# Side-chain swaps in a minibinder against Skp

The starting design was a 64-residue minibinder that laid its first helix along a largely helical surface of the bacterial chaperone Skp. All structures and binding changes described here were computed, not measured in the laboratory.

Target sequence: MKKLSLLLAILTLLIGRQAYAENVKIGSVDILKALNESDAGKKAKTDLESLIKTKQSSLDEKGKMIEKVKNDLDKQSSVLSSDARKSKEEELGKMIRDYQQLVADSQNEVKKKEGDITNDIIKELREIIGKIGSEEEYTIILEGGEGQILYAKKGINLTEFVIKKHNELKAKPKK

Starting design: DDDDDDDDDDARFRRRLRRRFLFDKVLDFLIETAIKAFILSGGNGEDDIEEVAEAVAAPYDSAL

In silico complex, binder last:
């Protein structure tokens, strides 16, 4: 009786010790790949291209107007009065300054649009990754592309799963 | 989107690391518009045009 009770106590302690063993679960995500390959990333490229095209059209129109004024001044300079020539030269100077301002403003708008779109998609991807980490009980999920992670077992790389989840969330119908 | 061979991993890594999401579209626009503004303002030297392009591109080059 005492020997059987001692054996049961030892067995219970061994089972309890083994039950406290902790498993480590590690994942990785290539954020740049997720940006480029997600549906939202592809749409962002289309939206940015449309903005650039609009800005290119506006700048081309202004550039053609400047070229016309330059050509007219070159052809008419010998027959214009001194006052008329000076007035046209001042008009051309203003047009060039206004064009330079429009270039700067267009460049800033395109840069800001790219940054805002990219930051928004990254925020959404981080939220999905955080949800996967907590729900699937990951210890850690690392950011890294092929050059940063030199070896990983199959199933460590969550990039395609994150892309799929992001695409599914963006495709949900509105209520 | 690159369709590179697998036998040059280092070159592929450098391209991916230097790639920004949408970077090529923005950079092309910045360079084109800067050069056009330079030309319309009276600039015309081939070396000067190349210098404008390099100055615009420089902030977007990164070292590892």
């Amino acid at each position: 009786m005492k020997k059987l009770s001692l054996l049961l106590a030892i067995l219970t302690l061994l089972i309890g010790r083994q039950a406290y063993a902790e498993n480590v679960k590690i994942g990785s995500v290539d954020i740049l790949k997720a940006l480029n390959e997600s549906d939202a990333g592809k749409k962002a490229k289309t939206d940015l291209e449309s903005l650039i095209k609009t800005k290119q059209s506006s700048l081309d129109e202004k550039g053609k107007m400047i070229e016309k004024v330059k050509n007219d001044l070159d052809k008419q300079s010998s027959v214009l009065s001194s006052d008329a020539r000076k007035s046209k030269e001042e008009e051309l100077g203003k047009m060039i300054r206004d064009y330079q301002q429009l270039v700067a403003d267009s460049q800033n708008e395109v840069k800001k649009k790219e940054g805002d779109i990219t930051n928004d998609i990254i925020k959404e991807l981080r939220e999905i990754i955080g949800k996967i980490g907590s729900e699937e009980e990951y210890t850690i999920i690392l950011e890294g592309g092929e050059g940063q992670i030199l070896y990983a077992k199959k199933g460590i790389n969550l990039t395609e799963f994150v892309i799929k989840k992001h695409n599914e969330l963006k495709a949900k119908p509105k209520k | 989107d690159d369709d590179d061979d697998d036998d040059d991993d280092d070159a592929r890594f450098r391209r991916r690391l230097r790639r920004r999401f949408l970077f090529d579209k923005v950079l092309d626009f910045l360079i084109e518009t800067a050069i056009k503004a330079f030309i319309l303002s009276g600039g015309n030297g081939e070396d000067d045009i190349e210098e404008v392009a390099e100055a615009v591109a420089a902030p977007y080059d990164s070292a590892l």

Binder F21, L22, V26 and F29 lay against a run of Skp side chains including L35, L48, I52 and V110, while binder A37 and L40 reached Skp Y99. Binder K25 and K36 formed salt bridges to Skp E49 and D60. Each trial modified the best design so far, the incumbent, and was compared with it.

## Trial 1: K36→W and A37→W

With K36→W and A37→W, the binder was predicted to rank below the incumbent. W37 extended alanine's contact with Skp Y99 to I96 and Q100, but W36 gave up the D60 salt bridge and found no lasting partner. Binder L30 and T33 also lost contacts, suggesting that the added bulk unsettled the helix.

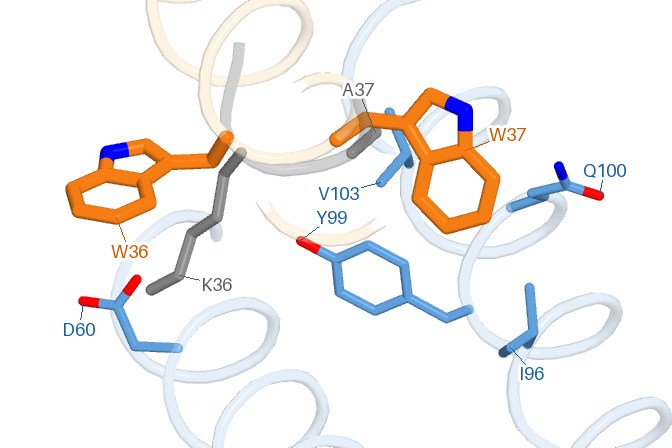
K36→W and A37→W near Skp D60, I96, Y99 and Q100, with old side chains gray, new ones orange and target residues blue. Dashes in these pictures mark polar contacts in a single prediction; some don't hold up in repeat predictions, and the text doesn't count them.

## Trial 2: L30→W and S41→L

For predicted binding, L30→W with S41→L was roughly neutral, and the incumbent stayed. W30 kept the backbone hydrogen bond to Skp Q107 but lost K111, while binder F29 lost Skp L59. L41 traded a hydrogen bond to Skp Q100 for packing against I96 and Q100. Gains and losses may have cancelled.

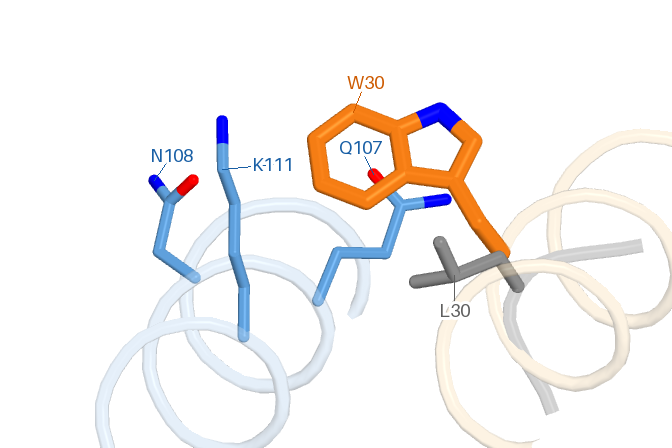
L30→W beside Skp Q107, N108 and K111.

## Trial 3: F29→I and L30→V

The F29→I, L30→V variant was expected to bind far more weakly than the incumbent. It could not be placed reliably on Skp, so its contacts were unknown. F29 had bridged two target stretches, including I52, L59 and V110, and L30 had met Q107 and K111. Smaller, β-branched residues plausibly filled this space poorly and favored the helix less.

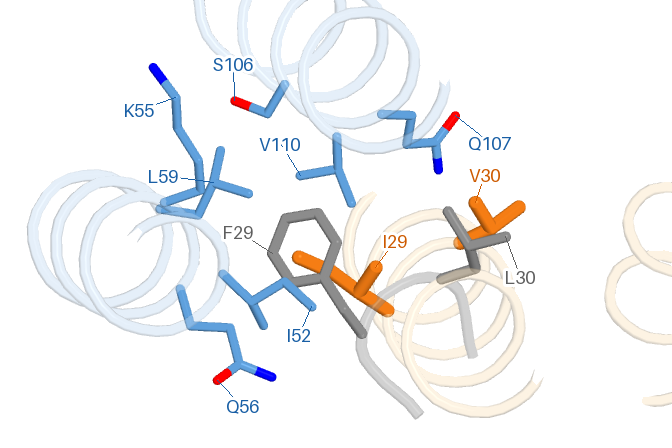
F29→I and L30→V with Skp I52, L59, Q107 and V110.

## Trial 4: F21→K and S41→E

Put simply, F21→K with S41→E loosened the modelled hold on Skp. E41 still hydrogen-bonded to Skp Q100, but K21 kept none of the ring's contacts, including L35, G41 and T118. The bridge from binder K25 to Skp E49 also disappeared. A charge probably suited this largely nonpolar site poorly.

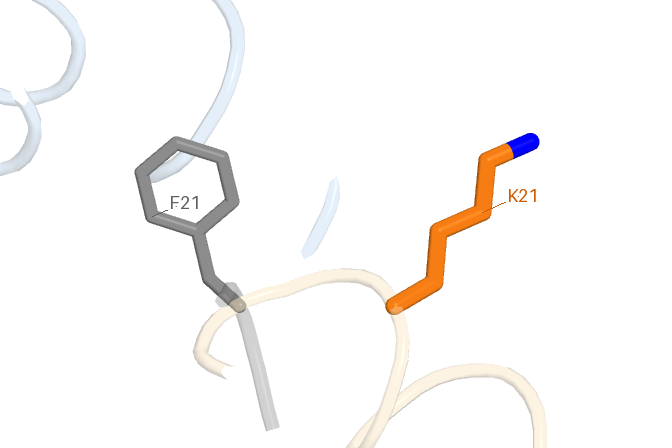
F21→K, with the old binder overlaid on the new pose.

## Trial 5: K25→L and E32→K

With K25→L and E32→K, computed binding came out far stronger, and this variant became the incumbent. L25 gave up the salt bridge to Skp E49 but nestled against L48, E49 and I52. K32 lost glutamate's hydrogen bond to Skp Q56, while binder Y60, in the second helix, gained one to Skp E114. Covering nonpolar surface plausibly outweighed an exposed ion pair, although neither swap was tested alone.

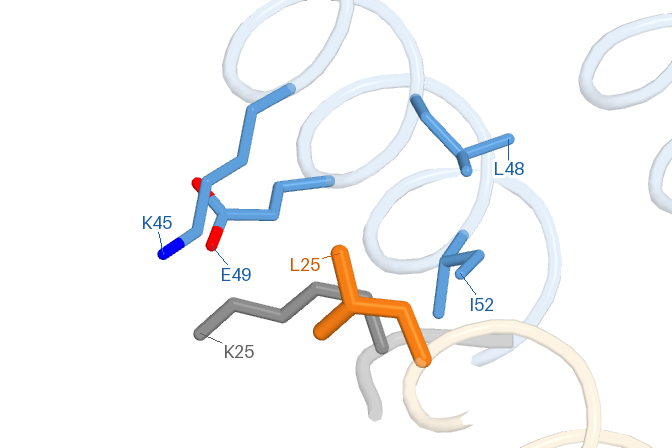
K25→L among Skp K45, L48, E49 and I52.

## Trial 6: R16→K and R18→L

With R16→K and R18→L, the binder ranked below the incumbent in the predictions. The arginines had formed salt bridges to Skp E143 and E114, respectively, and both were lost. K16 had no consistent partner despite keeping the charge, and L18 only grazed Skp L32. Arginine's reach and broad charged group may have mattered.

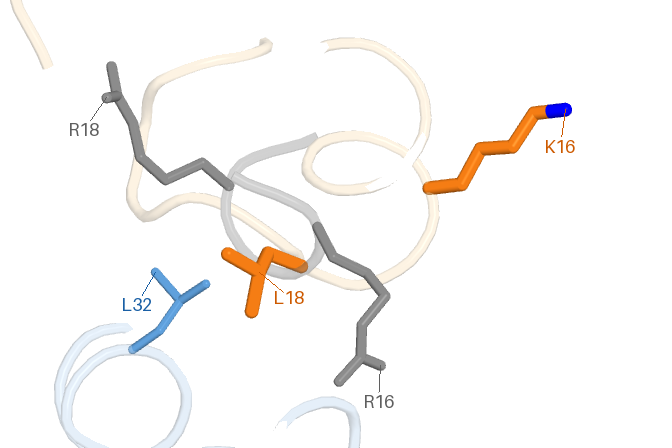
R16→K and R18→L near Skp L32, with the old binder overlaid on the new pose.

## Trial 7: L17→W and L22→T

For modelled binding, L17→W with L22→T was strongly detrimental. W17 retained Skp I31, L32, L35 and I122 and added E143. T22 kept Skp L48 and hydrogen-bonded to E114, but left A44 and K45. Binder L25 lost Skp L48, and binder Y60 lost its hydrogen bond. A small polar residue at 22 may have weakened the nonpolar core, though crowding by W17 could also have contributed.

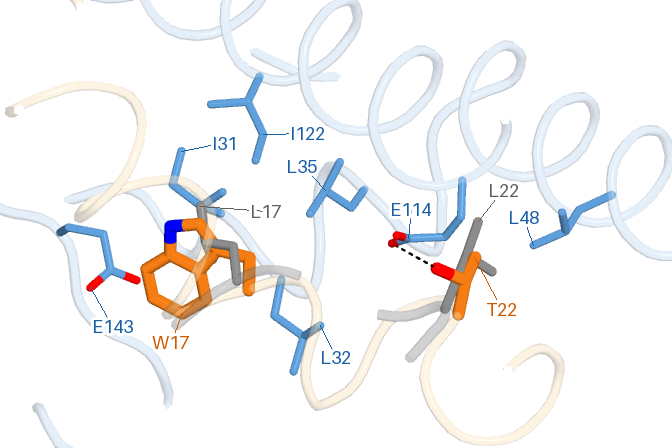
L17→W and L22→T with Skp I31, L32, L35, L48 and E114.

## Trial 8: L25→I and T33→S

The L25→I, T33→S variant was predicted to bind more weakly than the incumbent. I25 reached Skp K45 in place of I52. S33 preserved the hydrogen bond to Skp Q107 but, lacking threonine's methyl group, no longer met L59. Each swap thus surrendered a nonpolar partner, and the bond from binder Y60 to Skp E114 also vanished.

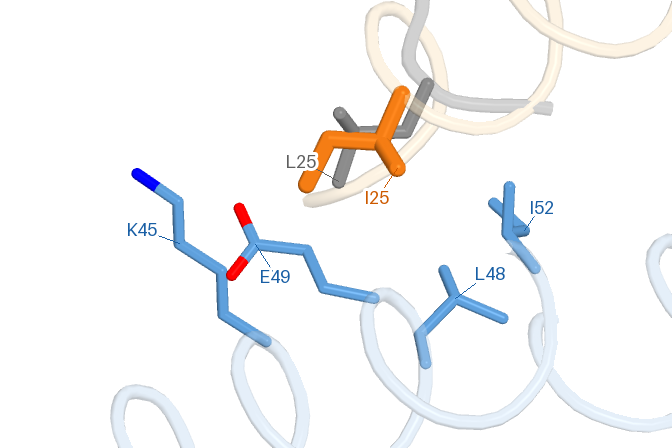
L25→I beside Skp K45, L48, E49 and I52.

## Trial 9: L25→F and A37→F

In the model, L25→F with A37→F made the binder stick much less tightly. The local contacts did not explain this: F25 kept leucine's partners and added Skp K45, while F37 added Q100 to Y99. Farther away, binder L17 lost Skp L35, and binder R18 lost Skp E114 and T118, suggesting that the larger rings displaced the helix.

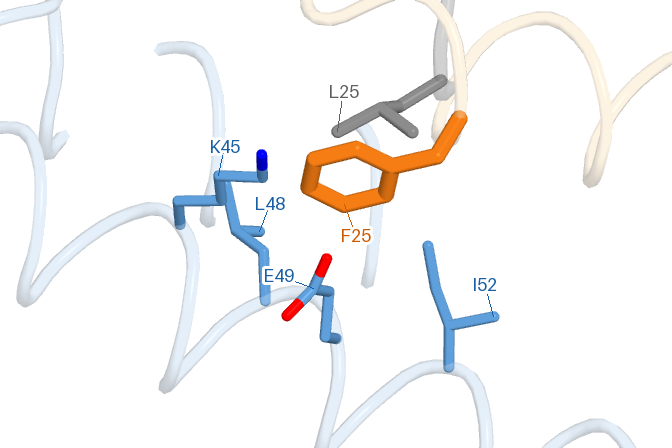
L25→F among Skp K45, L48, E49 and I52.

## Trial 10: R14→A and L25→Y

With R14→A and L25→Y, predicted binding came out far weaker than for the incumbent. R14 had only brushed Skp N119 and I122, and alanine made no lasting contact. Y25 lay against Skp K45 and E49, abandoning the nonpolar L48 and I52, perhaps because its long, polar-tipped ring fitted poorly. Binder F13, L17 and R18 also lost contacts.

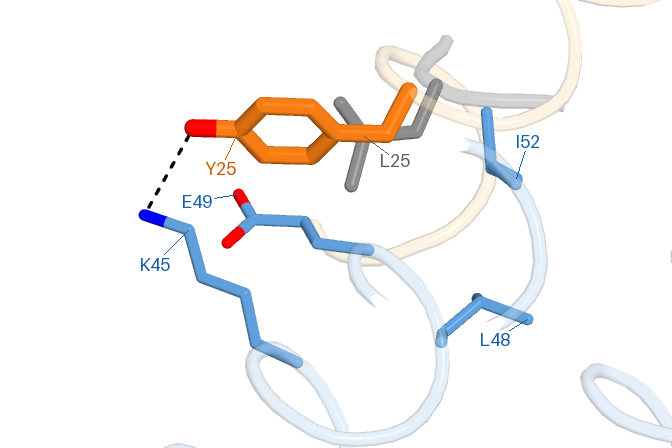
L25→Y with Skp K45, L48, E49 and I52.

## Trial 11: F21→V and L25→S

With F21→V and L25→S, the binder was predicted to rank far below the incumbent. V21 retained none of the ring's contacts, and S25 merely skimmed Skp E49 and I52. Binder L17 and R18 lost partners too. Shrinking two side chains on one helical face probably left too little nonpolar surface to seat it.

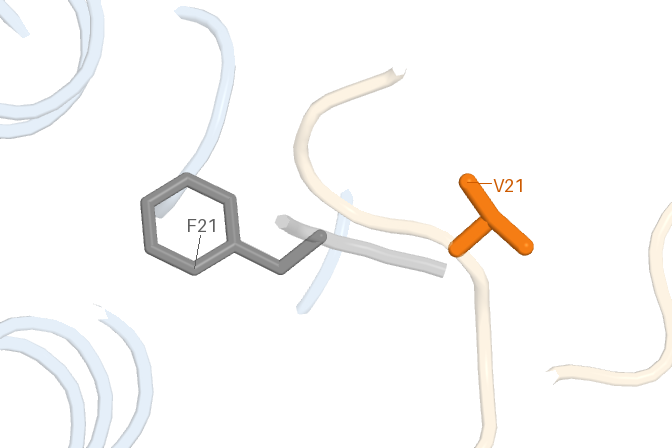
F21→V, with the old binder overlaid on the new pose.

## Trial 12: R18→Y and L22→W

For computed binding, R18→Y with L22→W was highly detrimental. Y18 exchanged the Skp E114 salt bridge for contacts with I31, L32 and E143. W22 kept Skp A44 and L48 and hydrogen-bonded to E114 and T118. However, binder F13 and L17 both lost Skp I31, so the rings seemed to win contacts at their neighbors' expense.

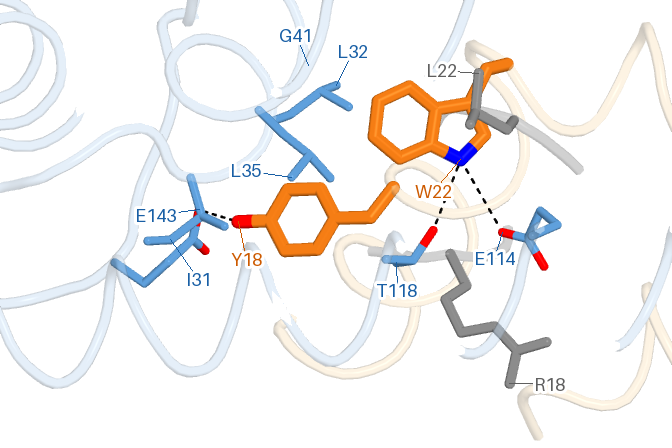
R18→Y and L22→W with Skp I31, L32, E114, T118 and E143.

## Trial 13: L22→Y and T33→M

The L22→Y, T33→M variant was expected to show far weaker binding than the incumbent. Y22 left Skp A44, K45 and L48 for L35, E114 and a hydrogen bond to T118. Binder L17 and F21 both lost Skp L35, possibly crowded out by the tyrosine. M33 still met Skp L59 but lacked the hydroxyl that had bonded to Q107.

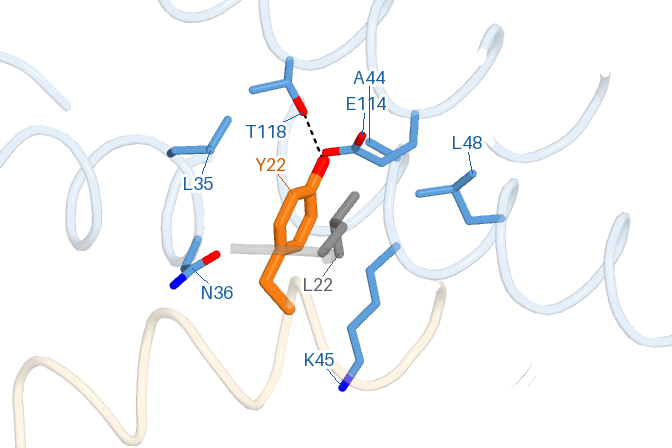
L22→Y with Skp L35, A44, L48, E114 and T118.

## Trial 14: L25→I and A37→L

Put simply, L25→I with A37→L weakened the predicted grip on Skp. I25 touched Skp K45 and L48 but again missed I52, suggesting that leucine's shape mattered as well as its hydrophobicity. L37 added Skp Q100 to Y99, while binder S41 lost its hydrogen bond to that glutamine.

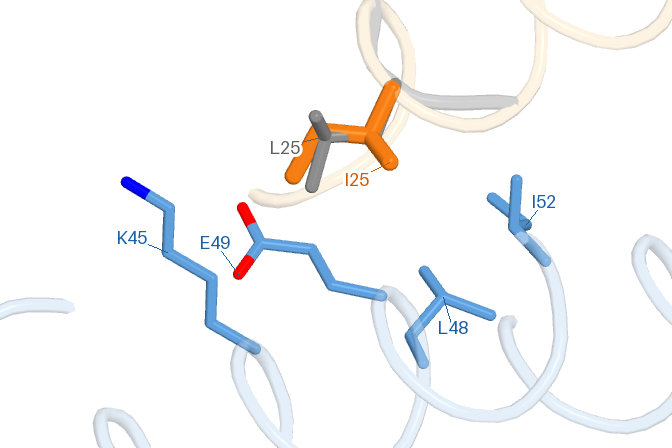
L25→I near Skp K45, L48, E49 and I52.

## Trial 15: F21→Y and L40→A

With F21→Y and L40→A, modelled binding came out much weaker than for the incumbent. Y21 left Skp L35, G41 and T118 for K45 and a hydrogen bond to E49, perhaps because its hydroxyl needed a polar partner. A40 kept Skp Y99 and the backbone bond to K70 but lost I66 and E67. Binder D10 also lost its salt bridge to Skp R126.

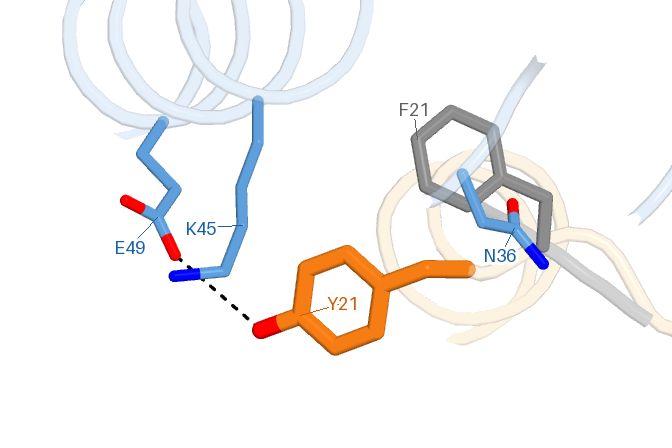
F21→Y near Skp N36, K45 and E49, with the old binder overlaid on the new pose.

## Trial 16: S41→A and P59→A

With S41→A and P59→A, the binder was predicted to rank above the incumbent and replaced it. The contacts did not explain the gain: A41 gave up a hydrogen bond to Skp Q100 and only brushed I96 and Q100, while neither residue at binder position 59 engaged the target consistently. Alanine favors helices more than serine or proline, so either swap may have steadied the binder.

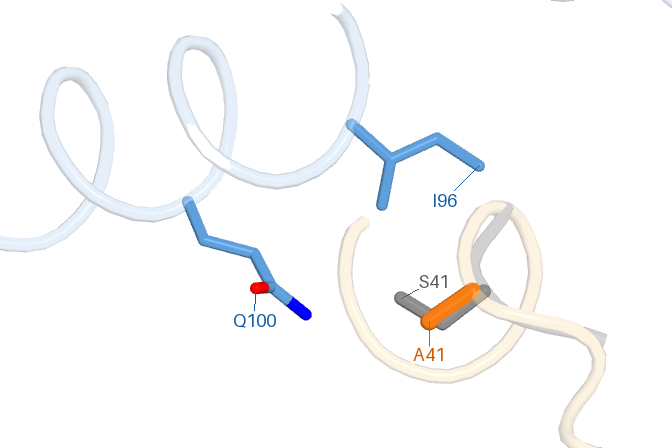
S41→A beside Skp I96 and Q100.

## The resulting design

The best design carried K25→L, E32→K, S41→A and P59→A. Its interface was modelled with confidence, and its predicted binding far exceeded that of the starting design.

Final sequence: DDDDDDDDDDARFRRRLRRRFLFDLVLDFLIKTAIKAFILAGGNGEDDIEEVAEAVAAAYDSAL

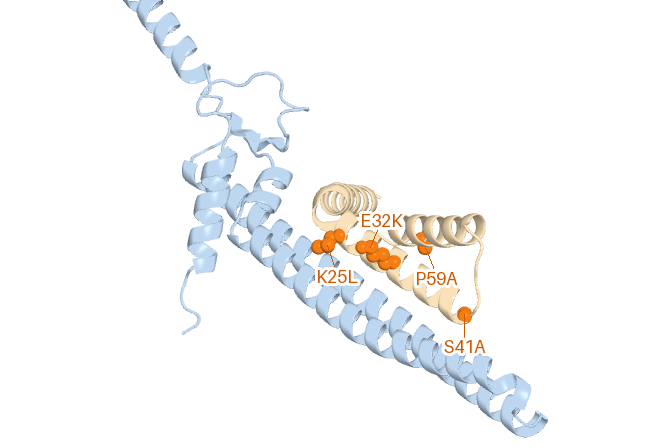
The final complex, with Skp pale blue, the binder pale orange and side chains that differ from the start as orange spheres.

## What Skp wants from a binder

The predictions favored a continuous nonpolar face on one long helix. Binder L17 and F21 covered the region around Skp L35, binder L22 and L25 shared Skp L48, and binder F29 spanned Skp I52, L59 and V110. Binder V26 and L40 extended this face to Skp V110 and I66, respectively. Leucine at 22 and 25 and phenylalanine at 21 and 29 were preferred over every alternative tried, although swaps always came in pairs, leaving individual contributions uncertain.

Around this core, the favored designs kept binder R16 and R18 opposite Skp E143 and E114, and binder T33, whose methyl and hydroxyl suited Skp L59 and Q107. Small residues sufficed at binder positions 37 and 41.

The predictions argued against shrinking the core side chains, making them polar or charged, or adding bulk at binder positions 22, 25 and 37. Larger residues often gained local contacts while others were lost along the helix, so the fit of the whole face appeared to matter most.